User: What surface does this binder cover? The target is a TusA family sulfurtransferase from a Pseudomonadales bacterium, and the binder is an 89-residue minibinder.

Target: MLNTAELDRQVSIRVDASGEHCPMPLLKTKRALNQLASGQSVCVISTDSGSVRDIKAYAKQSGNELLAFFEENLNYIFYLKKA

Starting binder: SNLEDRMYRISLFFSIFKILMREQGITDFDDILDVFDEVVLDLKKRNGIEDGIEETTLEEFLEVMEKISKKHGLEFDEEEFERLLEEEQ

The two are predicted to dock like this:
Amino acid sequence: MLNTAELDRQVSIRVDASGEHCPMPLLKTKRALNQLASGQSVCVISTDSGSVRDIKAYAKQSGNELLAFFEENLNYIFYLKKA
Amino acid sequence: SNLEDRMYRISLFFSIFKILMREQGITDFDDILDVFDEVVLDLKKRNGIEDGIEETTLEEFLEVMEKISKKHGLEFDEEEFERLLEEEQ
């Protein structure tokens, strides 16, 4: 199981969508993934609980891999890898 | 509050936008996101801030939405948008 230190070493883009509402966390996640080459990763932080379902569904639908998901102090933290 | 209204406004507009896209047969969520994001980015360019929808009149939003929809060969029914917006209030 990868820890956050290992995941953070791989991250190419960090997206802070704290305080933003649907669809902004998802739009910013997609923007970040579009900037990445295959195999690169993004870390996304959201405080919108709807982001959990939205970003997980998007990863599955788009073929990008959800490497990890953490919930910490009302933050929702996603690590995604560009397919 | 004004901050809460601004944050909530974008969600409401996106929800209505999804309905209108689905009504004309656009069901690919990735495509819906792309068109809406173009509107968001166009408004950002006009207003100089990331979430330009909060700084935009309804009239300007509808104008940009029509422009971007037309660019993609899509129809945008402004009257229906306004009607659905009234229903959510």

Expert: It covers a loop around target C22 and two helices, one carrying M24, L26, L27 and K30, the other Y58. Exposed hydrophobic side chains there sit among charged ones. Every structure and effect I describe comes from computer prediction, not measurement.

User: In the binder's first helix, F14 rests on target P23. In its second, D30 bonds to target K30 and Y58, and L33 touches target L26 and L27. Would F14->W, D30->L and L33->V be a step backward?

Expert: No, a predicted step forward, and this becomes the current lead. W14 spreads over target C22, P23 and L26 and hydrogen-bonds to target D54. L30 meets target Y58, Q61 and S62, and V33 meets target L26 and Y58. Binder K18 and F29 also reach target D54. Broader packing probably helps, though no mutation can be credited alone.

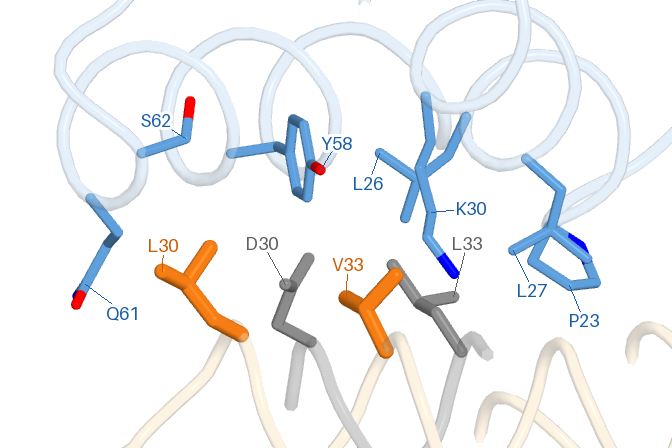
L33->V and D30->L near target L26, K30 and Y58, with old side chains gray, new ones orange and target residues blue. Only one of the repeated predictions is pictured each time, with dashes for its possible hydrogen bonds; the text counts only contacts that most of the models share.

User: I only have budget for improvements. Do I10->M, S11->Y, V33->I and V40->I qualify? I10 touches target M24, S11 grazes target H21 and C22, V33 touches target L26 and Y58, and V40 target M24 and L27.

Expert: They don't; predicted binding drops sharply. M10 and I33 add contacts, but I40 makes little contact and W14 loses its hydrogen bond. The extra bulk may disturb a close fit.

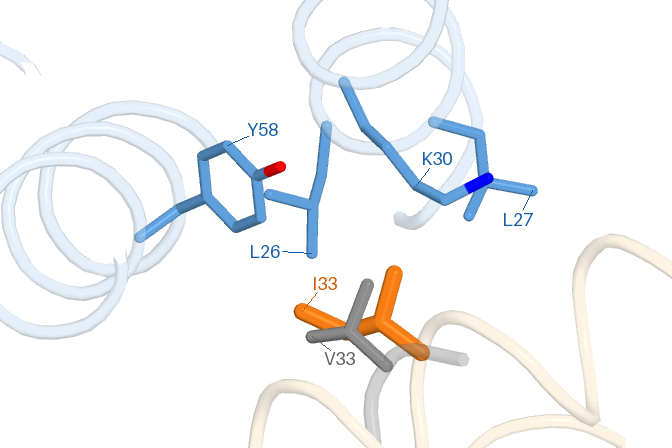
V33->I beside target L26, L27, K30 and Y58.

User: Where does L30->V, D37->M, V40->L and D51->E stand against the current lead? L30 and V40 pack as described, D37 pairs with target K30 and R31, and loop residue D51 with target K28.

Expert: Far behind, in the prediction. V30 keeps the same partners, but M37 cannot form salt bridges, E51 loses contact and L40 only brushes the target. Lost charge pairing plausibly contributes.

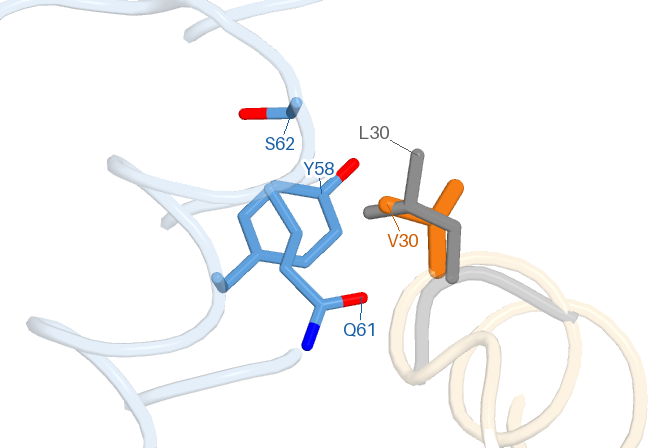
L30->V beside target Y58, Q61 and S62.

User: How do L30->E, D37->E and L41->E affect recognition? L30 and D37 sit as before, and L41 grazes target R31.

Expert: Predicted recognition is essentially the same, so the lead stays. E30 still lies against target Y58 and S62, E37 pairs with target K30, and E41 with target R31. Acids complement this basic patch, yet the combination brings no net gain.

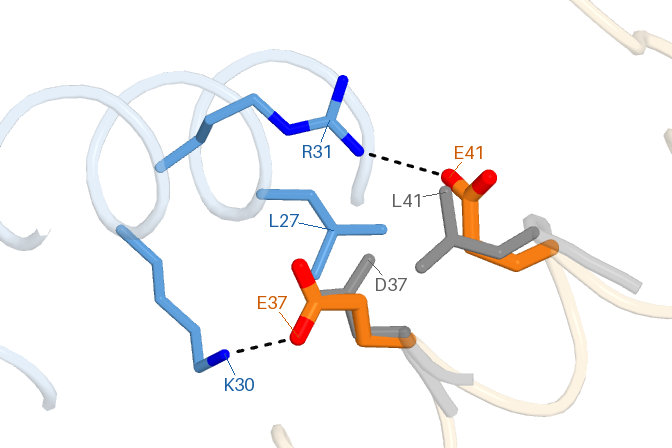
D37->E and L41->E near target L27, K30 and R31.

User: Should W14->V, F29->M, V40->W and L41->W go into affinity maturation? W14 covers the target's C22 loop, F29 lies on target D54, A57, Y58 and Q61, and V40 and L41 face the helix bearing target L27.

Expert: No; they are predicted to undermine binding badly. No reliable complex emerges, so new contacts are unknown. Removing two aromatic rings while adding bulk elsewhere could spoil the fit.

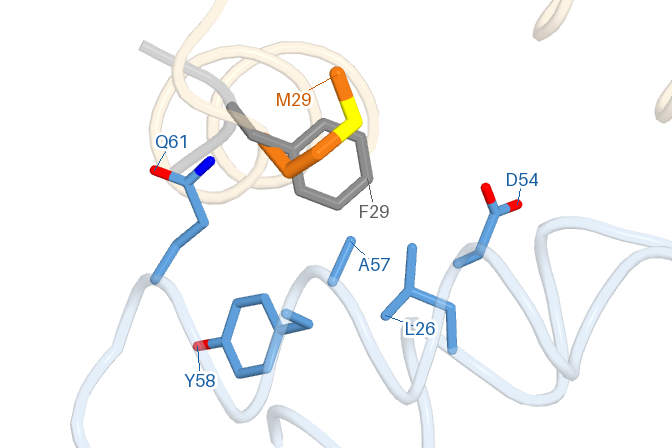
F29->M, overlaid on the lead's pose, near target D54, A57 and Y58.

User: After I10->L, D37->E, G52->S and L85->V, is binding more or less avid? I10 touches target M24, D37 pairs with target K30 and R31, G52 grazes target E20, and L85 has no steady contact.

Expert: More avid, the prediction suggests, and this becomes the current lead. S52 hydrogen-bonds to target E20 and K28 and touches target M24, while binder E54 gains hydrogen bonding to target H21. E37 keeps the target K30 bridge, L10 makes only light contact and V85 stays away. Better anchoring of the binder's loop is a plausible cause, but is not isolated.

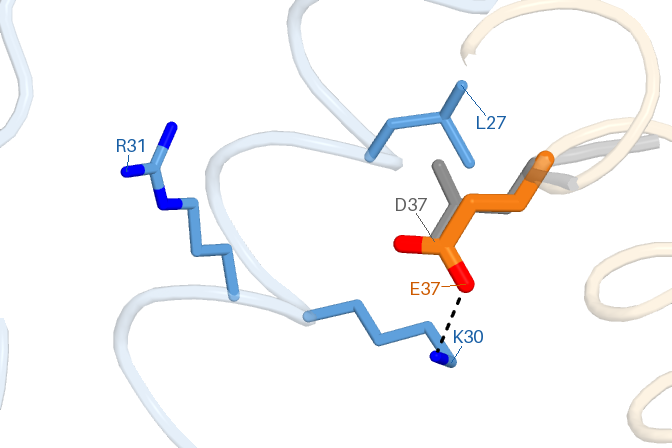
D37->E beside target L27, K30 and R31.

User: Would K18->R, F29->S, E37->R and V40->E be a step backward? K18 pairs with target D54 and E37 with target K30, while F29 covers target Y58 and V40 target M24 and L27.

Expert: Yes, predicted binding worsens greatly, with no dependable placement on the target. Presumably R37 faces like charges, E40 puts an acid against hydrophobic residues and S29 leaves a gap.

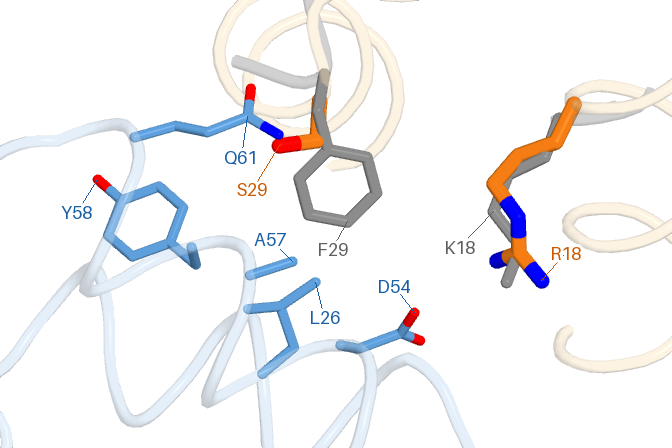
F29->S and K18->R, overlaid on the lead's pose, near target D54 and Y58.

User: Do K18->N, L30->Q, V40->W and D51->Q earn a place in my budget? K18 and D51 pair with target D54 and K28, L30 touches target Y58, and V40 target M24 and L27.

Expert: They don't; predicted binding falls steeply, and the complex is too uncertain to read. Neutral amides cannot replace salt bridges, and tryptophan may crowd position 40.

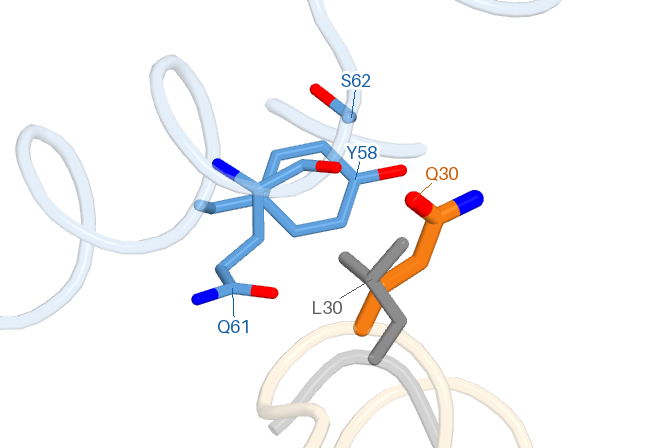
L30->Q near target Y58, Q61 and S62.

User: Where does L20->H, K45->R and E50->K stand? None of these binder residues steadily touches the target.

Expert: Level with the current lead in predicted binding, so it is not adopted. The new side chains also stay off the target, which probably explains why even a charge reversal is tolerated.

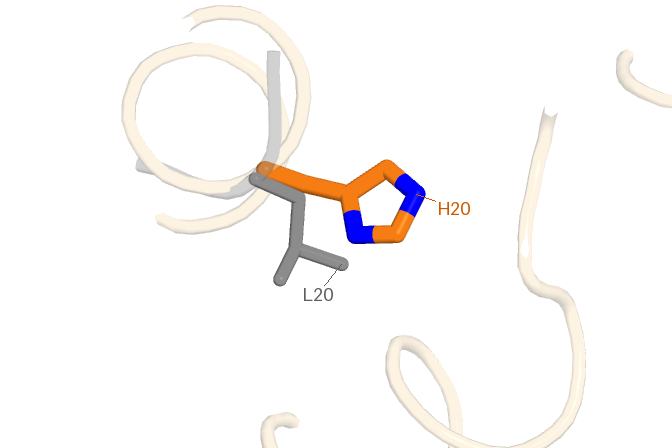
L20->H, with no target residue close enough to draw.

User: What do R9->Q, S11->F, V40->W and E54->H do to recognition? R9 and E54 hydrogen-bond to target H21, S11 meets target C22 backbone to backbone, and V40 touches target M24 and L27.

Expert: Predicted recognition suffers greatly. Q9 and H54 lose contact, F11 lacks the backbone bond, and W14 loses its bond to target D54. W40 does pack on target M24, L27 and R31, but that apparently cannot offset a loosened hold on the target's loop.

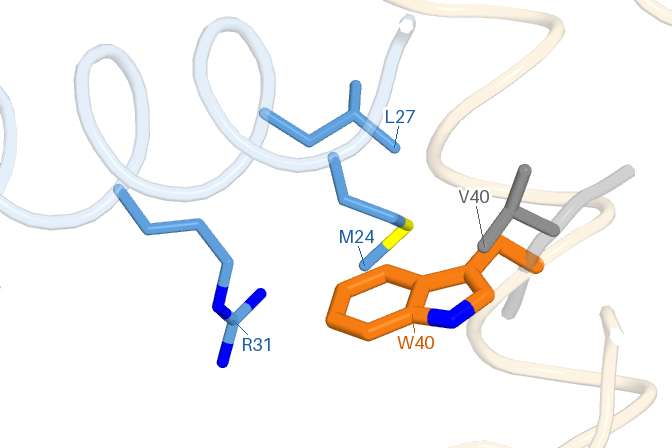
V40->W beside target M24, L27 and R31.

User: Should R9->Q, F36->Q, E37->A and E54->T go into maturation? R9 and E54 hold target H21, F36 rests on target P23, and E37 pairs with target K30.

Expert: No; predicted binding is much weaker, and no trustworthy arrangement appears. Losing a ring against proline, a salt bridge and the histidine's partners together may be too much.

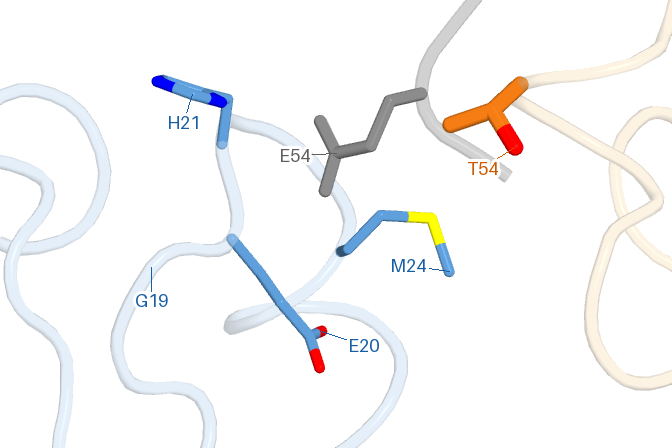
E54->T, overlaid on the lead's pose, near target E20, H21 and M24.

User: Is binding more or less avid after L30->K, V33->Q, I53->Y and E54->Q? L30 and V33 flank target Y58, I53 grazes target M24, and E54 bonds to target H21.

Expert: Much less avid, by prediction, with no credible pose. Since a variant with glutamate at binder position 30 holds level, polarity there seems an insufficient explanation. The new lysine might repel target K30, and glutamine may suit the hydrophobic site at 33 poorly.

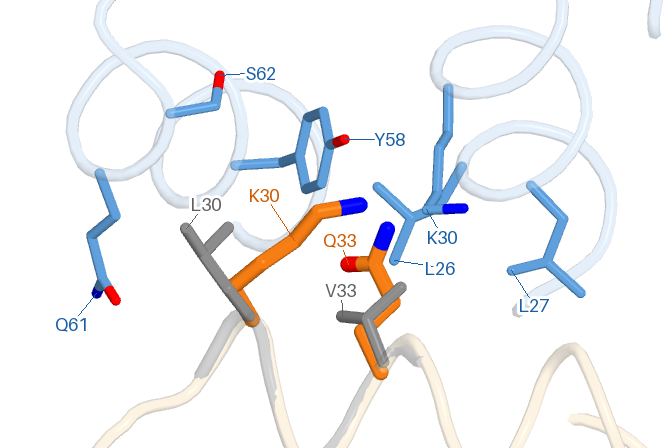
V33->Q and L30->K, overlaid on the lead's pose, near target L26, K30 and Y58.

User: Would L10->H, D28->T, D34->Q and V40->I set the binder back? L10 grazes target C22 and P23, D28 grazes target Q61, D34 pairs with target K30, and V40 touches target M24 and L27.

Expert: Yes, predicted binding worsens markedly, and the binder shifts. H10 reaches target M24, but T28 loses contact, Q34 offers only a hydrogen bond and I40 makes scant contact. Weaker charge pairing and poorer packing may both matter.

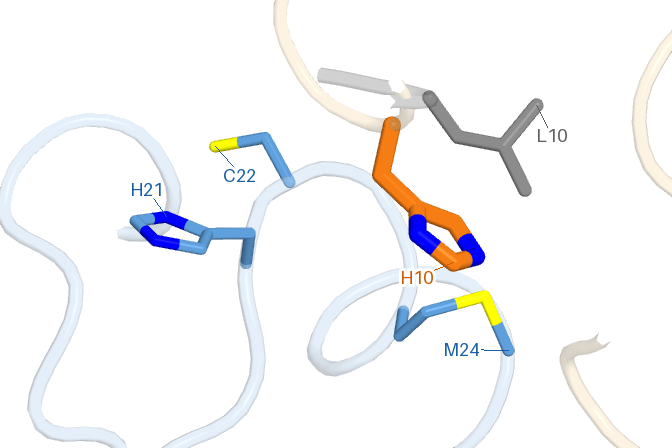
L10->H near target H21, C22 and M24.

User: Do R9->S, E37->S, I53->P and E54->A qualify for my budget? R9 and E54 bond to target H21, E37 pairs with target K30, and I53 skims target M24.

Expert: They don't; predicted binding goes far down. S9, P53 and A54 make no steady contact, S37 merely touches target K30, and binder D51 loses its bridge to target K28. The short side chains probably cannot reach, and proline may reshape the binder's loop.

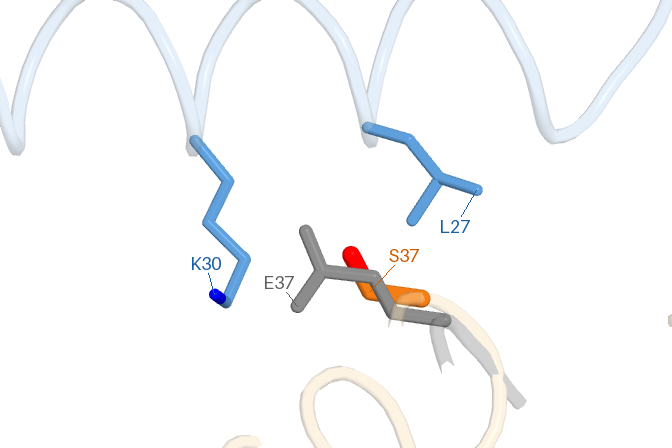
E37->S beside target L27 and K30.

User: Where does R6->Q, I16->V and I68->V stand? None of the three has a steady target contact.

Expert: Level with the current lead, as modelled, so nothing is carried forward. The replacements also stay off the target. Binder E54 loses its bond to the backbone of target H21, suggesting that this particular bond is dispensable.

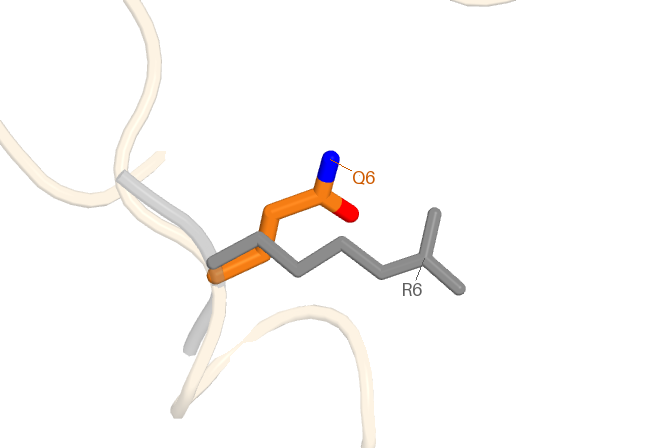
R6->Q, with no target residue close enough to draw.

User: How is recognition affected by F29->V, L30->M, I53->T and E54->A? F29 covers target D54, A57 and Y58, L30 touches target Y58, Q61 and S62, I53 grazes target M24, and E54 bonds to target H21.

Expert: Predicted recognition suffers heavily. M30 keeps its partners and T53 reaches target H21, but V29 retains only backbone bonding to target Q61. A54 and the unchanged V40 lose their contacts. Valine is probably too small to replace the ring.

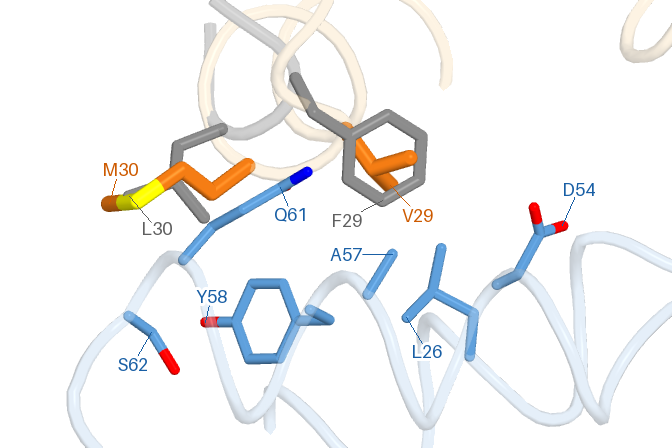
F29->V and L30->M near target D54, A57, Y58 and Q61.

User: Should K18->A, E37->D and I53->F go into maturation? K18 pairs with target D54, E37 with target K30, and I53 skims target M24.

Expert: No; they are predicted to weaken binding. D37 bridges to target K30 and R31, but A18 and F53 make no steady contact, and W14 slips off target C22 and L26. Aspartate at 37 also serves in an earlier lead, so losing K18 is a likelier cause, though unproven.

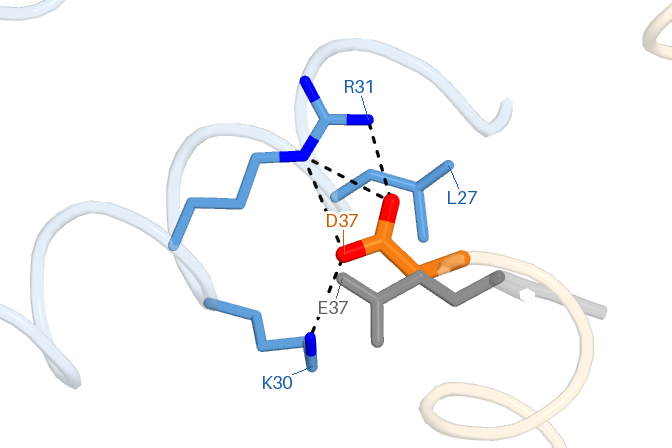
E37->D beside target L27, K30 and R31.

User: After L10->K, K18->R, D34->A and F36->I, is binding more or less avid? L10 grazes target C22 and P23, K18 pairs with target D54, D34 with target K30, and F36 rests on target P23.

Expert: Far less avid, the prediction says. R18 and I36 keep their partners, but K10 and A34 lose theirs, and W14 no longer holds target L26 or bonds to target D54. The missing salt bridge and displaced tryptophan may share the blame.

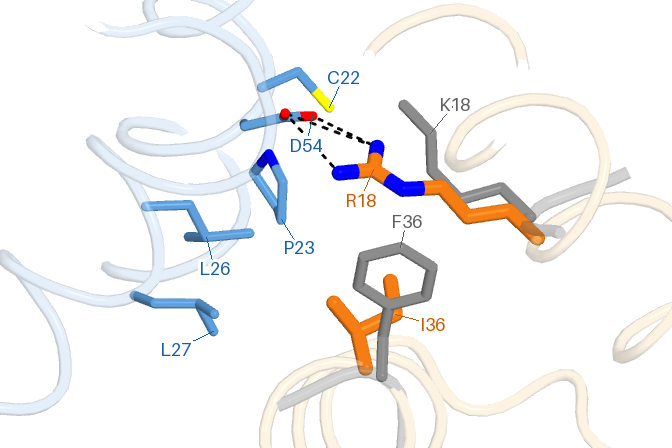
K18->R and F36->I near target P23, L26 and D54.

User: Which design is best overall, and what does this target want?

Expert: The best carries F14->W, D30->L and L33->V, plus I10->L, D37->E, G52->S and L85->V. It is predicted to bind far better than the start, with a confidently modelled interface.

Final binder: SNLEDRMYRLSLFWSIFKILMREQGITDFLDIVDVFEEVVLDLKKRNGIEDSIEETTLEEFLEVMEKISKKHGLEFDEEEFERLVEEEQ

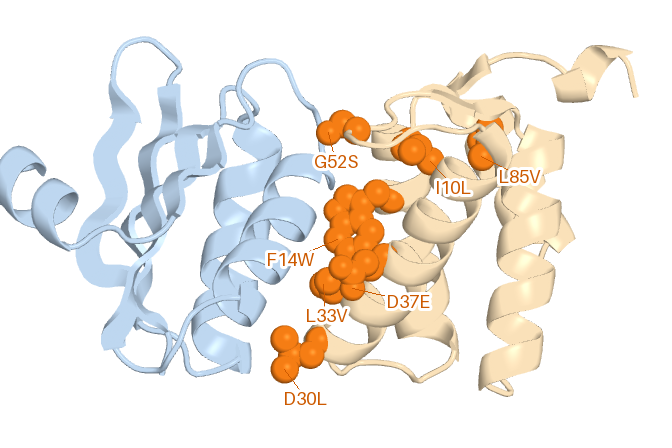
The final complex, with the target pale blue, the binder pale orange and changed side chains as orange spheres.

The predictions favor a hydrophobic center built from binder W14 against target P23, L26 and D54, F36 on target P23, and F29, L30 and V33 around target Y58. Compact V40 suits target M24 and L27.

Around that center they favor complementary charges: binder K18 for target D54, acids at 34 and 37 for target K30, and D51 for target K28. Binder R9, S11, S52 and E54 supply hydrogen bonds along the target's E20 to C22 loop.

They disfavor variants that enlarge S11 or V40, remove the rings at 14, 29 or 36, or strip those charges and hydrogen bonds. Because the mutations come in groups, each single-position preference remains an inference.